The starting design is a nanobody that lies across a helical face and an adjoining strand of the cell division protein ZapA, from an unclassified member of the Elusimicrobiota. All structures here are predictions, and effects on binding are read from how the modelled interfaces score, with nothing measured.

The target, which may be one domain of the protein: MTGNEVQVKIKSRTLTPSVDGLGPLEITTIANQVEKKIDEIEKKTQIPDTSKLALMAAFEFATELYNLKQKSETTKEADLRKIDELVEKLESSLDKQLF

The starting nanobody: QVQLQESGGGLVQAGGSLRLSCAASGNISNILATGWYRQAPGKEREFVASIVSDGTTAYADSVKGRFTISRDNAKNTVYLQMNSLKPEDTAVYYCAVLTRPSPGSFGREYYWGQGTQVTVSS

Numbering is sequential along each chain and follows no antibody scheme. The nanobody's A33 in CDR1, with L98 and Y110 in CDR3, gathers around the target's L25. CDR2 follows the helix past target T28 and N32, and the backbone of binder Y59 hydrogen-bonds to that of Q7 in the target's strand. Framework residues, including F47 and D61, cover the target's N-terminal stretch. Each variant is made from the current lead, initially this design, and compared with it.

The first variant is L98G, which removes a CDR3 leucine that packs against target L25 and E26. It is predicted to impair binding. No reliable pose emerges, so there are no new contacts to read, but glycine probably leaves the target's leucine short of nonpolar cover.

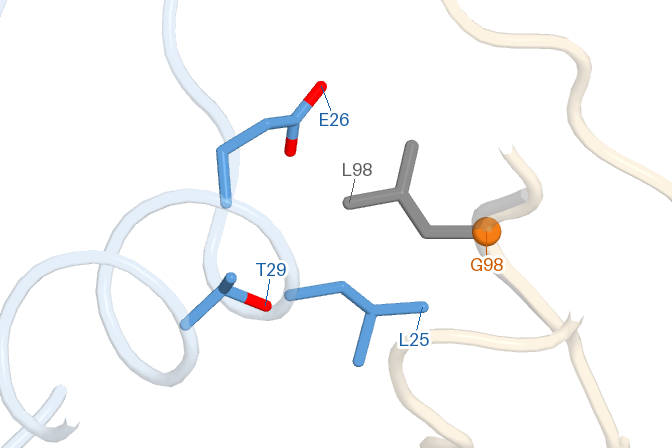
L98G superposed on the lead's pose near target L25, E26 and T29, with the old side chain gray, the new one orange and target residues blue. Each close-up shows one of several predicted models, with close polar atoms joined by dashes; some don't hold up in repeat predictions, and the text doesn't count them.

A58N+Y59S changes neighbors in CDR2. A58 only grazes target V6, Q7, V8 and T28, while Y59 makes the backbone bond to Q7. The variant scores below the lead and cannot be placed with confidence. Serine can make the same backbone bond in principle, so the cause may be the missing ring, or a polar asparagine beside the target's valines.

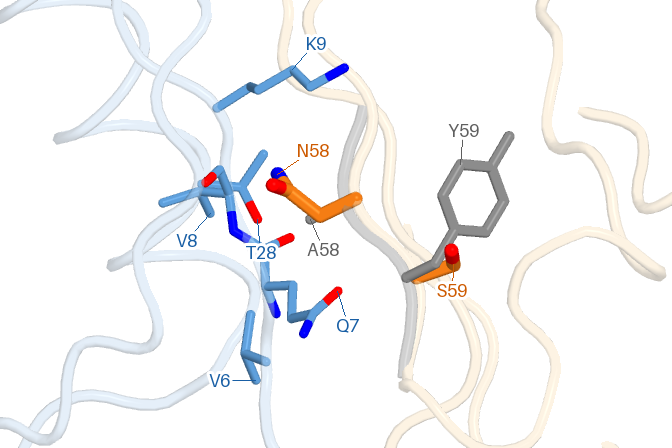
A58N+Y59S overlaid on the lead's pose, with target V6, Q7, V8, K9 and T28.

In G35A+D54G, the CDR1 glycine lies just within reach of target L25, and the CDR2 aspartate hydrogen-bonds to target N32 and forms a salt bridge with K36. The pair is expected to reduce affinity, and the binding mode becomes uncertain. Either the added methyl group or the loss of those polar contacts could be responsible.

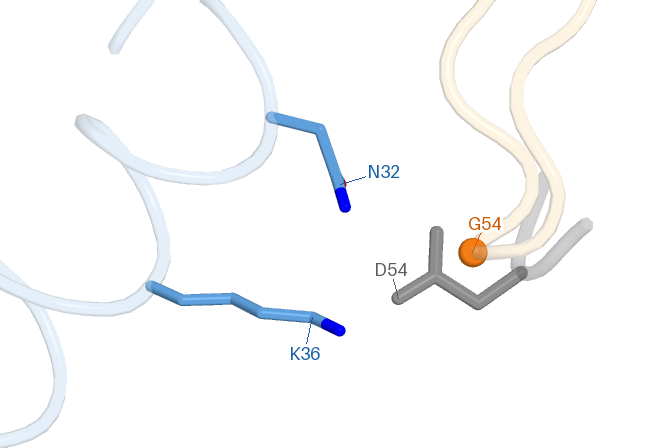
D54G superposed on the lead's pose beside target N32 and K36.

G55T adds a side chain at a CDR2 position with no consistent target contact. This is predicted to be beneficial, and the variant becomes the current lead. The threonine only brushes target N32, and the salt bridge from binder D54 to target K36 disappears, so the contacts do not explain the gain. A branched residue in place of glycine may restrict the loop to a more suitable shape.

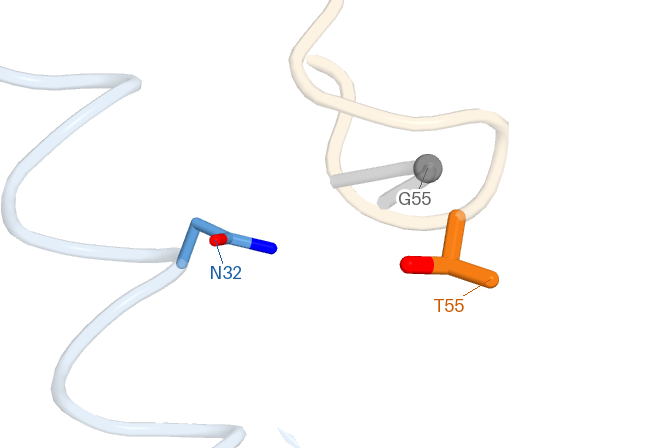
G55T near target N32, with the earlier binder laid onto the variant's pose.

G35Y+T57G puts a ring on the glycine near target L25 and strips a CDR2 threonine that lightly touches target Q7, V8 and K9. The variant scores far below the lead, with no dependable pose. Tyrosine may not fit at binder position 35, though a glycine at 57 could also loosen the segment facing the target's strand.

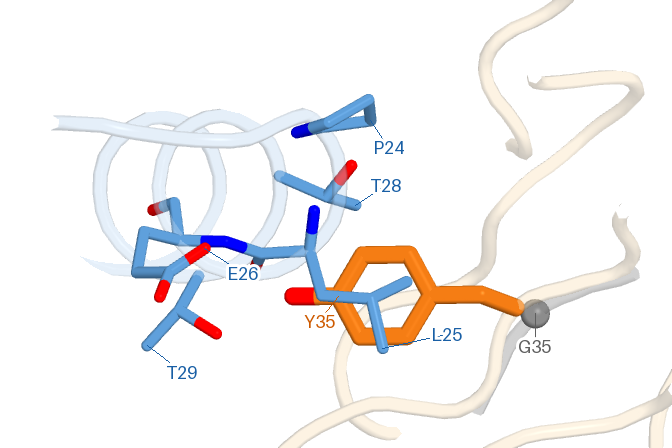
G35Y overlaid on the lead's pose, with target P24, L25, E26, T28 and T29.

G35Y+V97F pairs the same tyrosine with a phenylalanine in CDR3, where the original valine, like the glycine, makes only glancing contact with target L25. A large drop in affinity is predicted, and again the complex is poorly defined. The shared tyrosine is the natural suspect, suggesting that a light contact here does not mean spare room, but it is not tested alone.

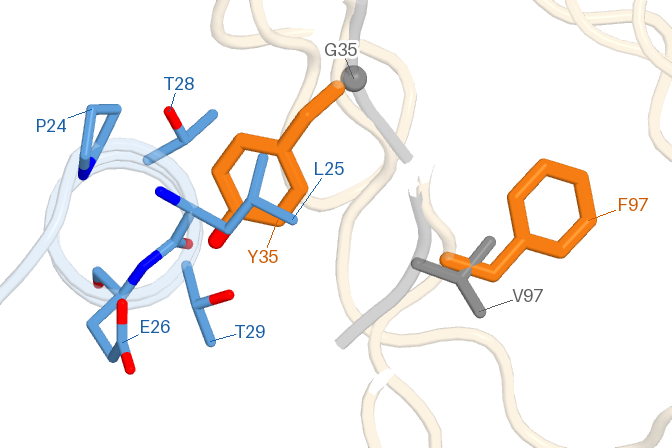
G35Y+V97F superposed on the lead's pose around target P24, L25, E26, T28 and T29.

Y59F+Y110W exchanges aromatics at opposite ends of the site. Y59 holds the backbone bond to target Q7, and Y110 rests on target L25 and E26 while hydrogen-bonding to E26. The combination is predicted to be deleterious. F59 keeps the backbone bond and W110 keeps the packing, but the hydrogen bond to E26 is gone. That points to the Y110 hydroxyl as useful, without clearing Y59F.

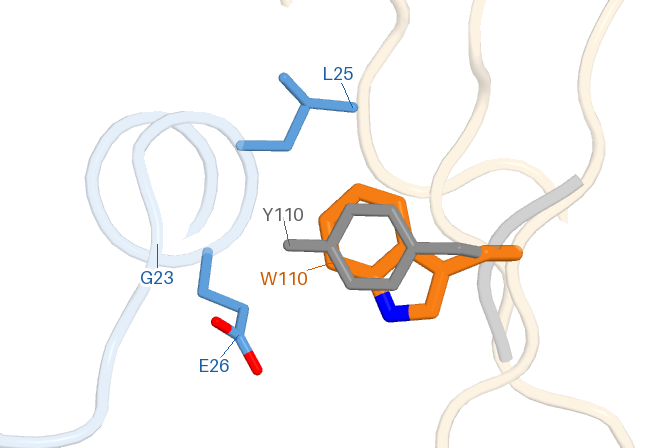
Y110W beside target G23, L25 and E26.

V52H+T56H alters the side of CDR2 that faces the helix. V52 packs on target T28 and N32, and T56 lies against target A31 and N32, with a hydrogen bond to the latter. The variant is expected to reduce affinity sharply. It yields no trustworthy pose, perhaps because the imidazole rings are too bulky for such a close approach.

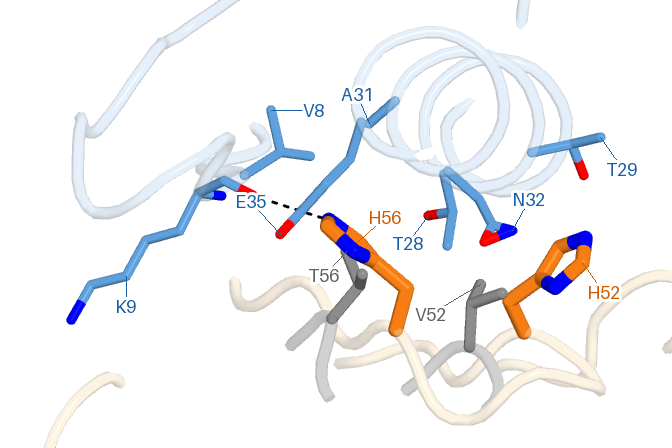
V52H+T56H among target V8, K9, T28, T29, A31, N32 and E35.

V52A+T56V revisits the same valine over target T28 and N32 and the same threonine over A31 and N32. It is predicted to improve binding and takes over as the current lead. A52 still packs on T28 and N32. V56 gives up the hydrogen bond but extends its packing to target E35, and binder A33 gains contact with T28. The smaller residue at 52 plausibly lets the nanobody settle closer, while valine, shaped like threonine but nonpolar, suits the target's alanine.

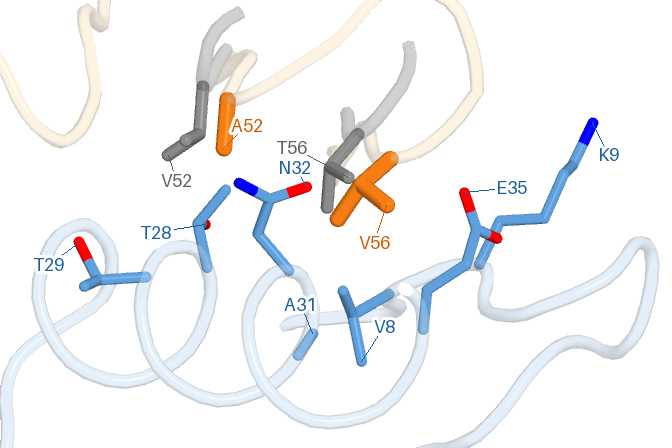
V52A+T56V with target V8, K9, T28, T29, A31, N32 and E35.

A52G+T57K removes the methyl group resting on target T28 and N32 and replaces a threonine whose backbone, in this lead, hydrogen-bonds to that of target K9. This variant scores below the lead. G52 hardly reaches the helix, K57 loses the backbone bond, and binder F47 no longer packs on target V6, although binder S53 gains a hydrogen bond to target E35. Glycine may be too small, and a lysine next to the target's K9 may be repelled.

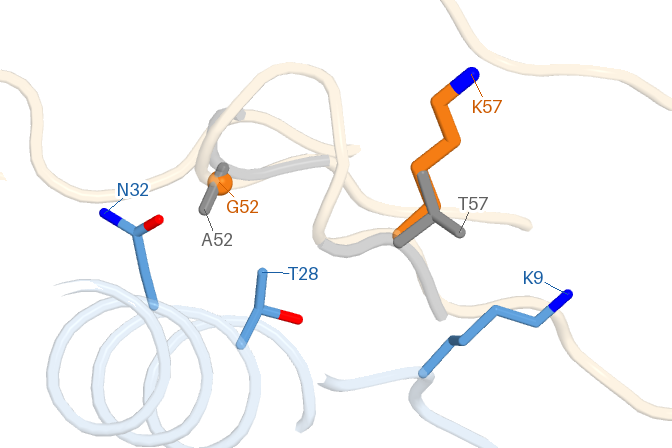
A52G+T57K near target K9, T28 and N32.

A33S adds a hydroxyl to the CDR1 alanine that sits against target T28. The substitution is predicted to be neutral, so the alanine stays. Serine retains the packing and hydrogen-bonds to target T29 and the backbone of L25. Those bonds may only repay the cost of taking the hydroxyl out of water.

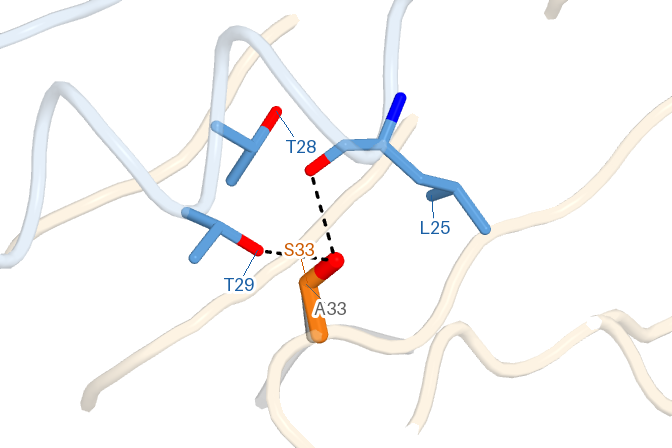
A33S beside target L25, T28 and T29.

D54E lengthens an acidic CDR2 residue that by now has no persistent contact with the target. Predicted binding is essentially unchanged, and the lead is kept. Glutamate finds no steady partner either, so the extra reach does not recover the salt bridge to target K36.

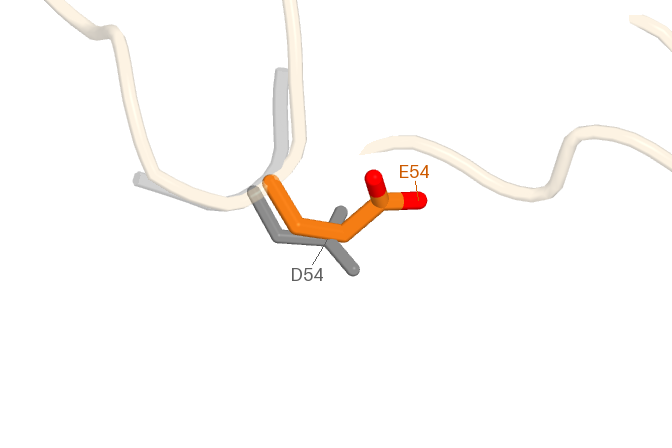
D54E, with no target residue close enough to be drawn.

Y59W+R108Q enlarges the aromatic whose backbone pairs with target Q7 and removes the charge from a CDR3 arginine that has no stable target contact. The pair is expected to enhance affinity, and both substitutions are carried forward in the current lead. W59 preserves the backbone bond, adds another hydrogen bond to Q7, and packs across target Q7, K9 and T14. Q108 merely skims target E26. The broad indole covering the strand surface is the likelier source of the gain, though no variant separates the substitutions.

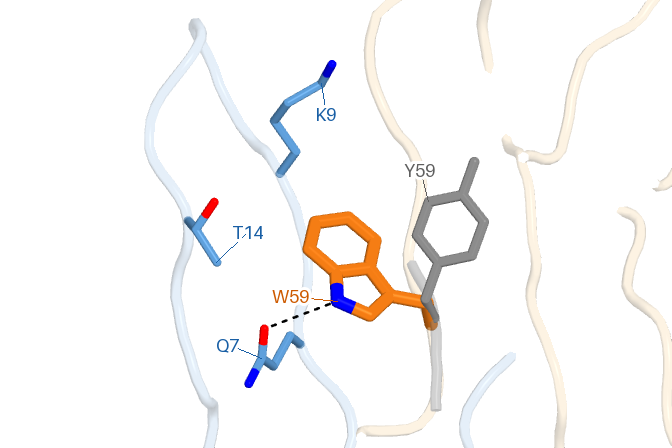
Y59W with target Q7, K9 and T14.

S53G+T57S trims a serine that hydrogen-bonds to target N32 and the threonine whose backbone pairs with target K9. The variant scores about level with the lead and is not adopted. G53 keeps only a faint contact with N32, while S57 maintains the backbone bond. Apparently neither the hydroxyl at 53 nor the methyl at 57 is essential.

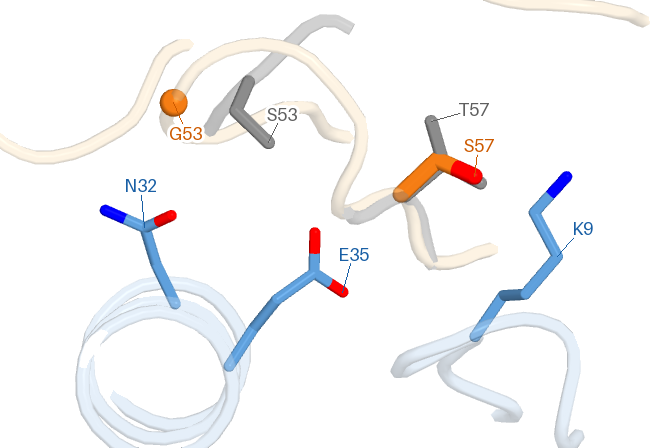
S53G+T57S near target K9, N32 and E35.

G35W+Y110F changes the glycine at the edge of target L25 and the tyrosine that packs on L25 and E26 and hydrogen-bonds to E26. It is predicted to impair binding severely, and no convincing pose is found. Phenylalanine cannot make that hydrogen bond, but the size of the loss resembles the other variants with a ring at binder position 35, which suggests crowding there.

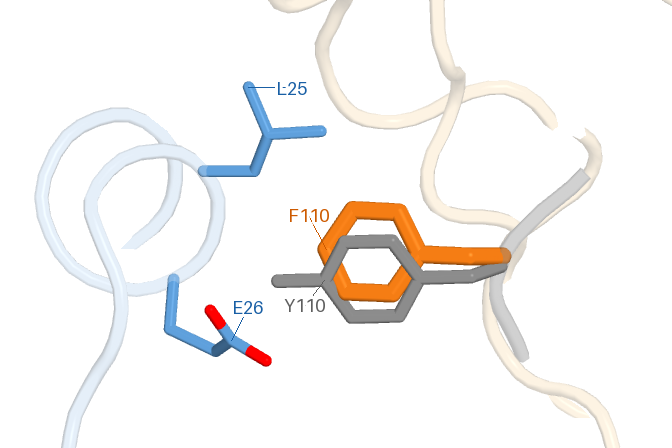
Y110F overlaid on the lead's pose beside target L25 and E26.

A52V restores the original valine in place of the alanine that packs on target T28 and N32. The reversion is predicted to be deleterious. Valine touches the same residues, but binder A33 loses its packing on T28 and binder S53 its hydrogen bond to N32. This isolates the preference for alanine over valine and supports the idea that extra bulk holds the neighboring residues off the helix.

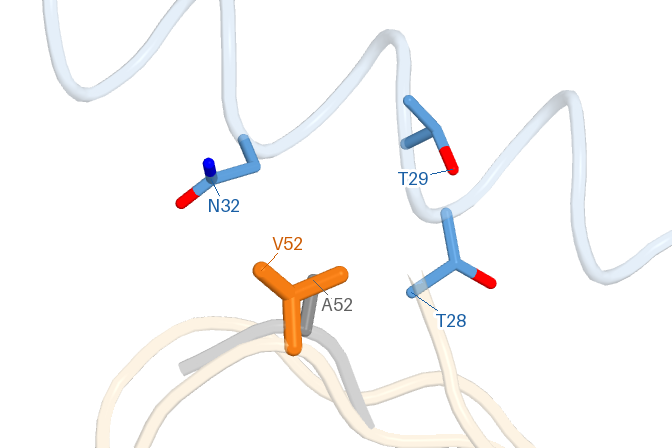
A52V against target T28, T29 and N32.

T57Y places a ring on the residue that pairs, backbone to backbone, with target K9. No appreciable change in affinity is expected, and the threonine is retained. Tyrosine keeps the bond and also packs on K9, without evident benefit. As with serine, the main chain seems to matter more here than the side chain.

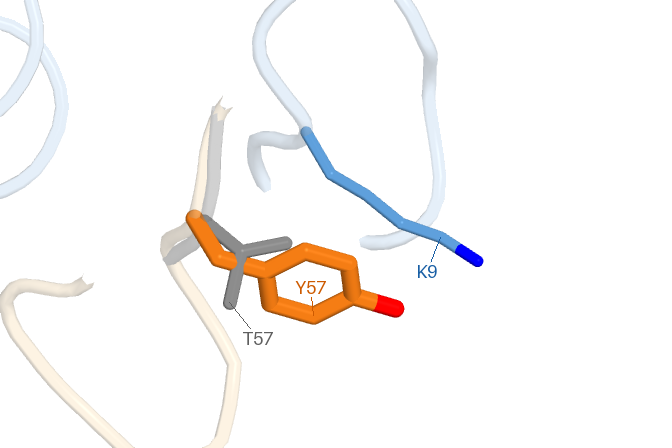
T57Y beside target K9.

The best design of the run is therefore V52A+G55T+T56V+Y59W+R108Q. It scores far above the starting nanobody, although its modelled interface is only moderately confident. In this model binder T55 hydrogen-bonds to target E35, a contact not seen when the threonine was introduced.

Its sequence: QVQLQESGGGLVQAGGSLRLSCAASGNISNILATGWYRQAPGKEREFVASIASDTVTAWADSVKGRFTISRDNAKNTVYLQMNSLKPEDTAVYYCAVLTRPSPGSFGQEYYWGQGTQVTVSS

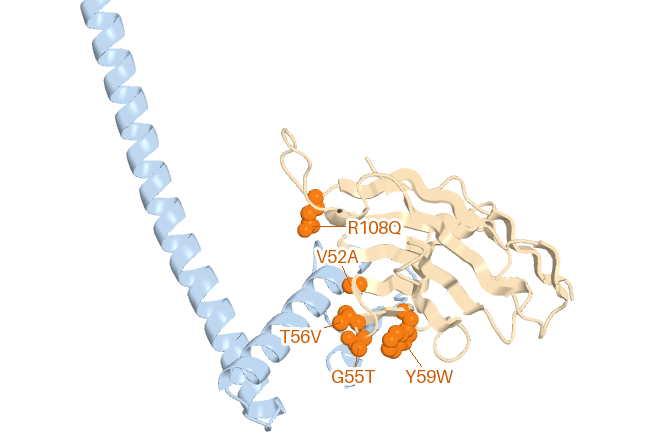
The whole final complex, with the target pale blue, the binder pale orange and the side chains that differ from the start as orange spheres.

The predictions favor a binder that grips both the helix and the strand of ZapA. Target L25 and E26 appear to want nonpolar cover and a hydrogen-bond donor, supplied by binder L98 and Y110. Along target T28, A31 and N32, compact side chains do best, with alanine at binder position 52, valine at 56 alongside it, and threonine at 55 near target E35. On the strand, the favored arrangement keeps the backbone bonds from binder positions 57 and 59 to target K9 and Q7, with a tryptophan at 59 spanning Q7, K9 and T14.

The predictions argue against glycine at binder position 98 and against valine in place of alanine at 52. With less certainty, because these substitutions come in pairs, they also disfavor enlarging G35, especially to an aromatic, replacing Y110, putting histidines at 52 and 56, and using glycine at 52 or lysine at 57. Extra hydrogen bonds at 33, a longer acid at 54 and extra packing at 57 bring no predicted gain.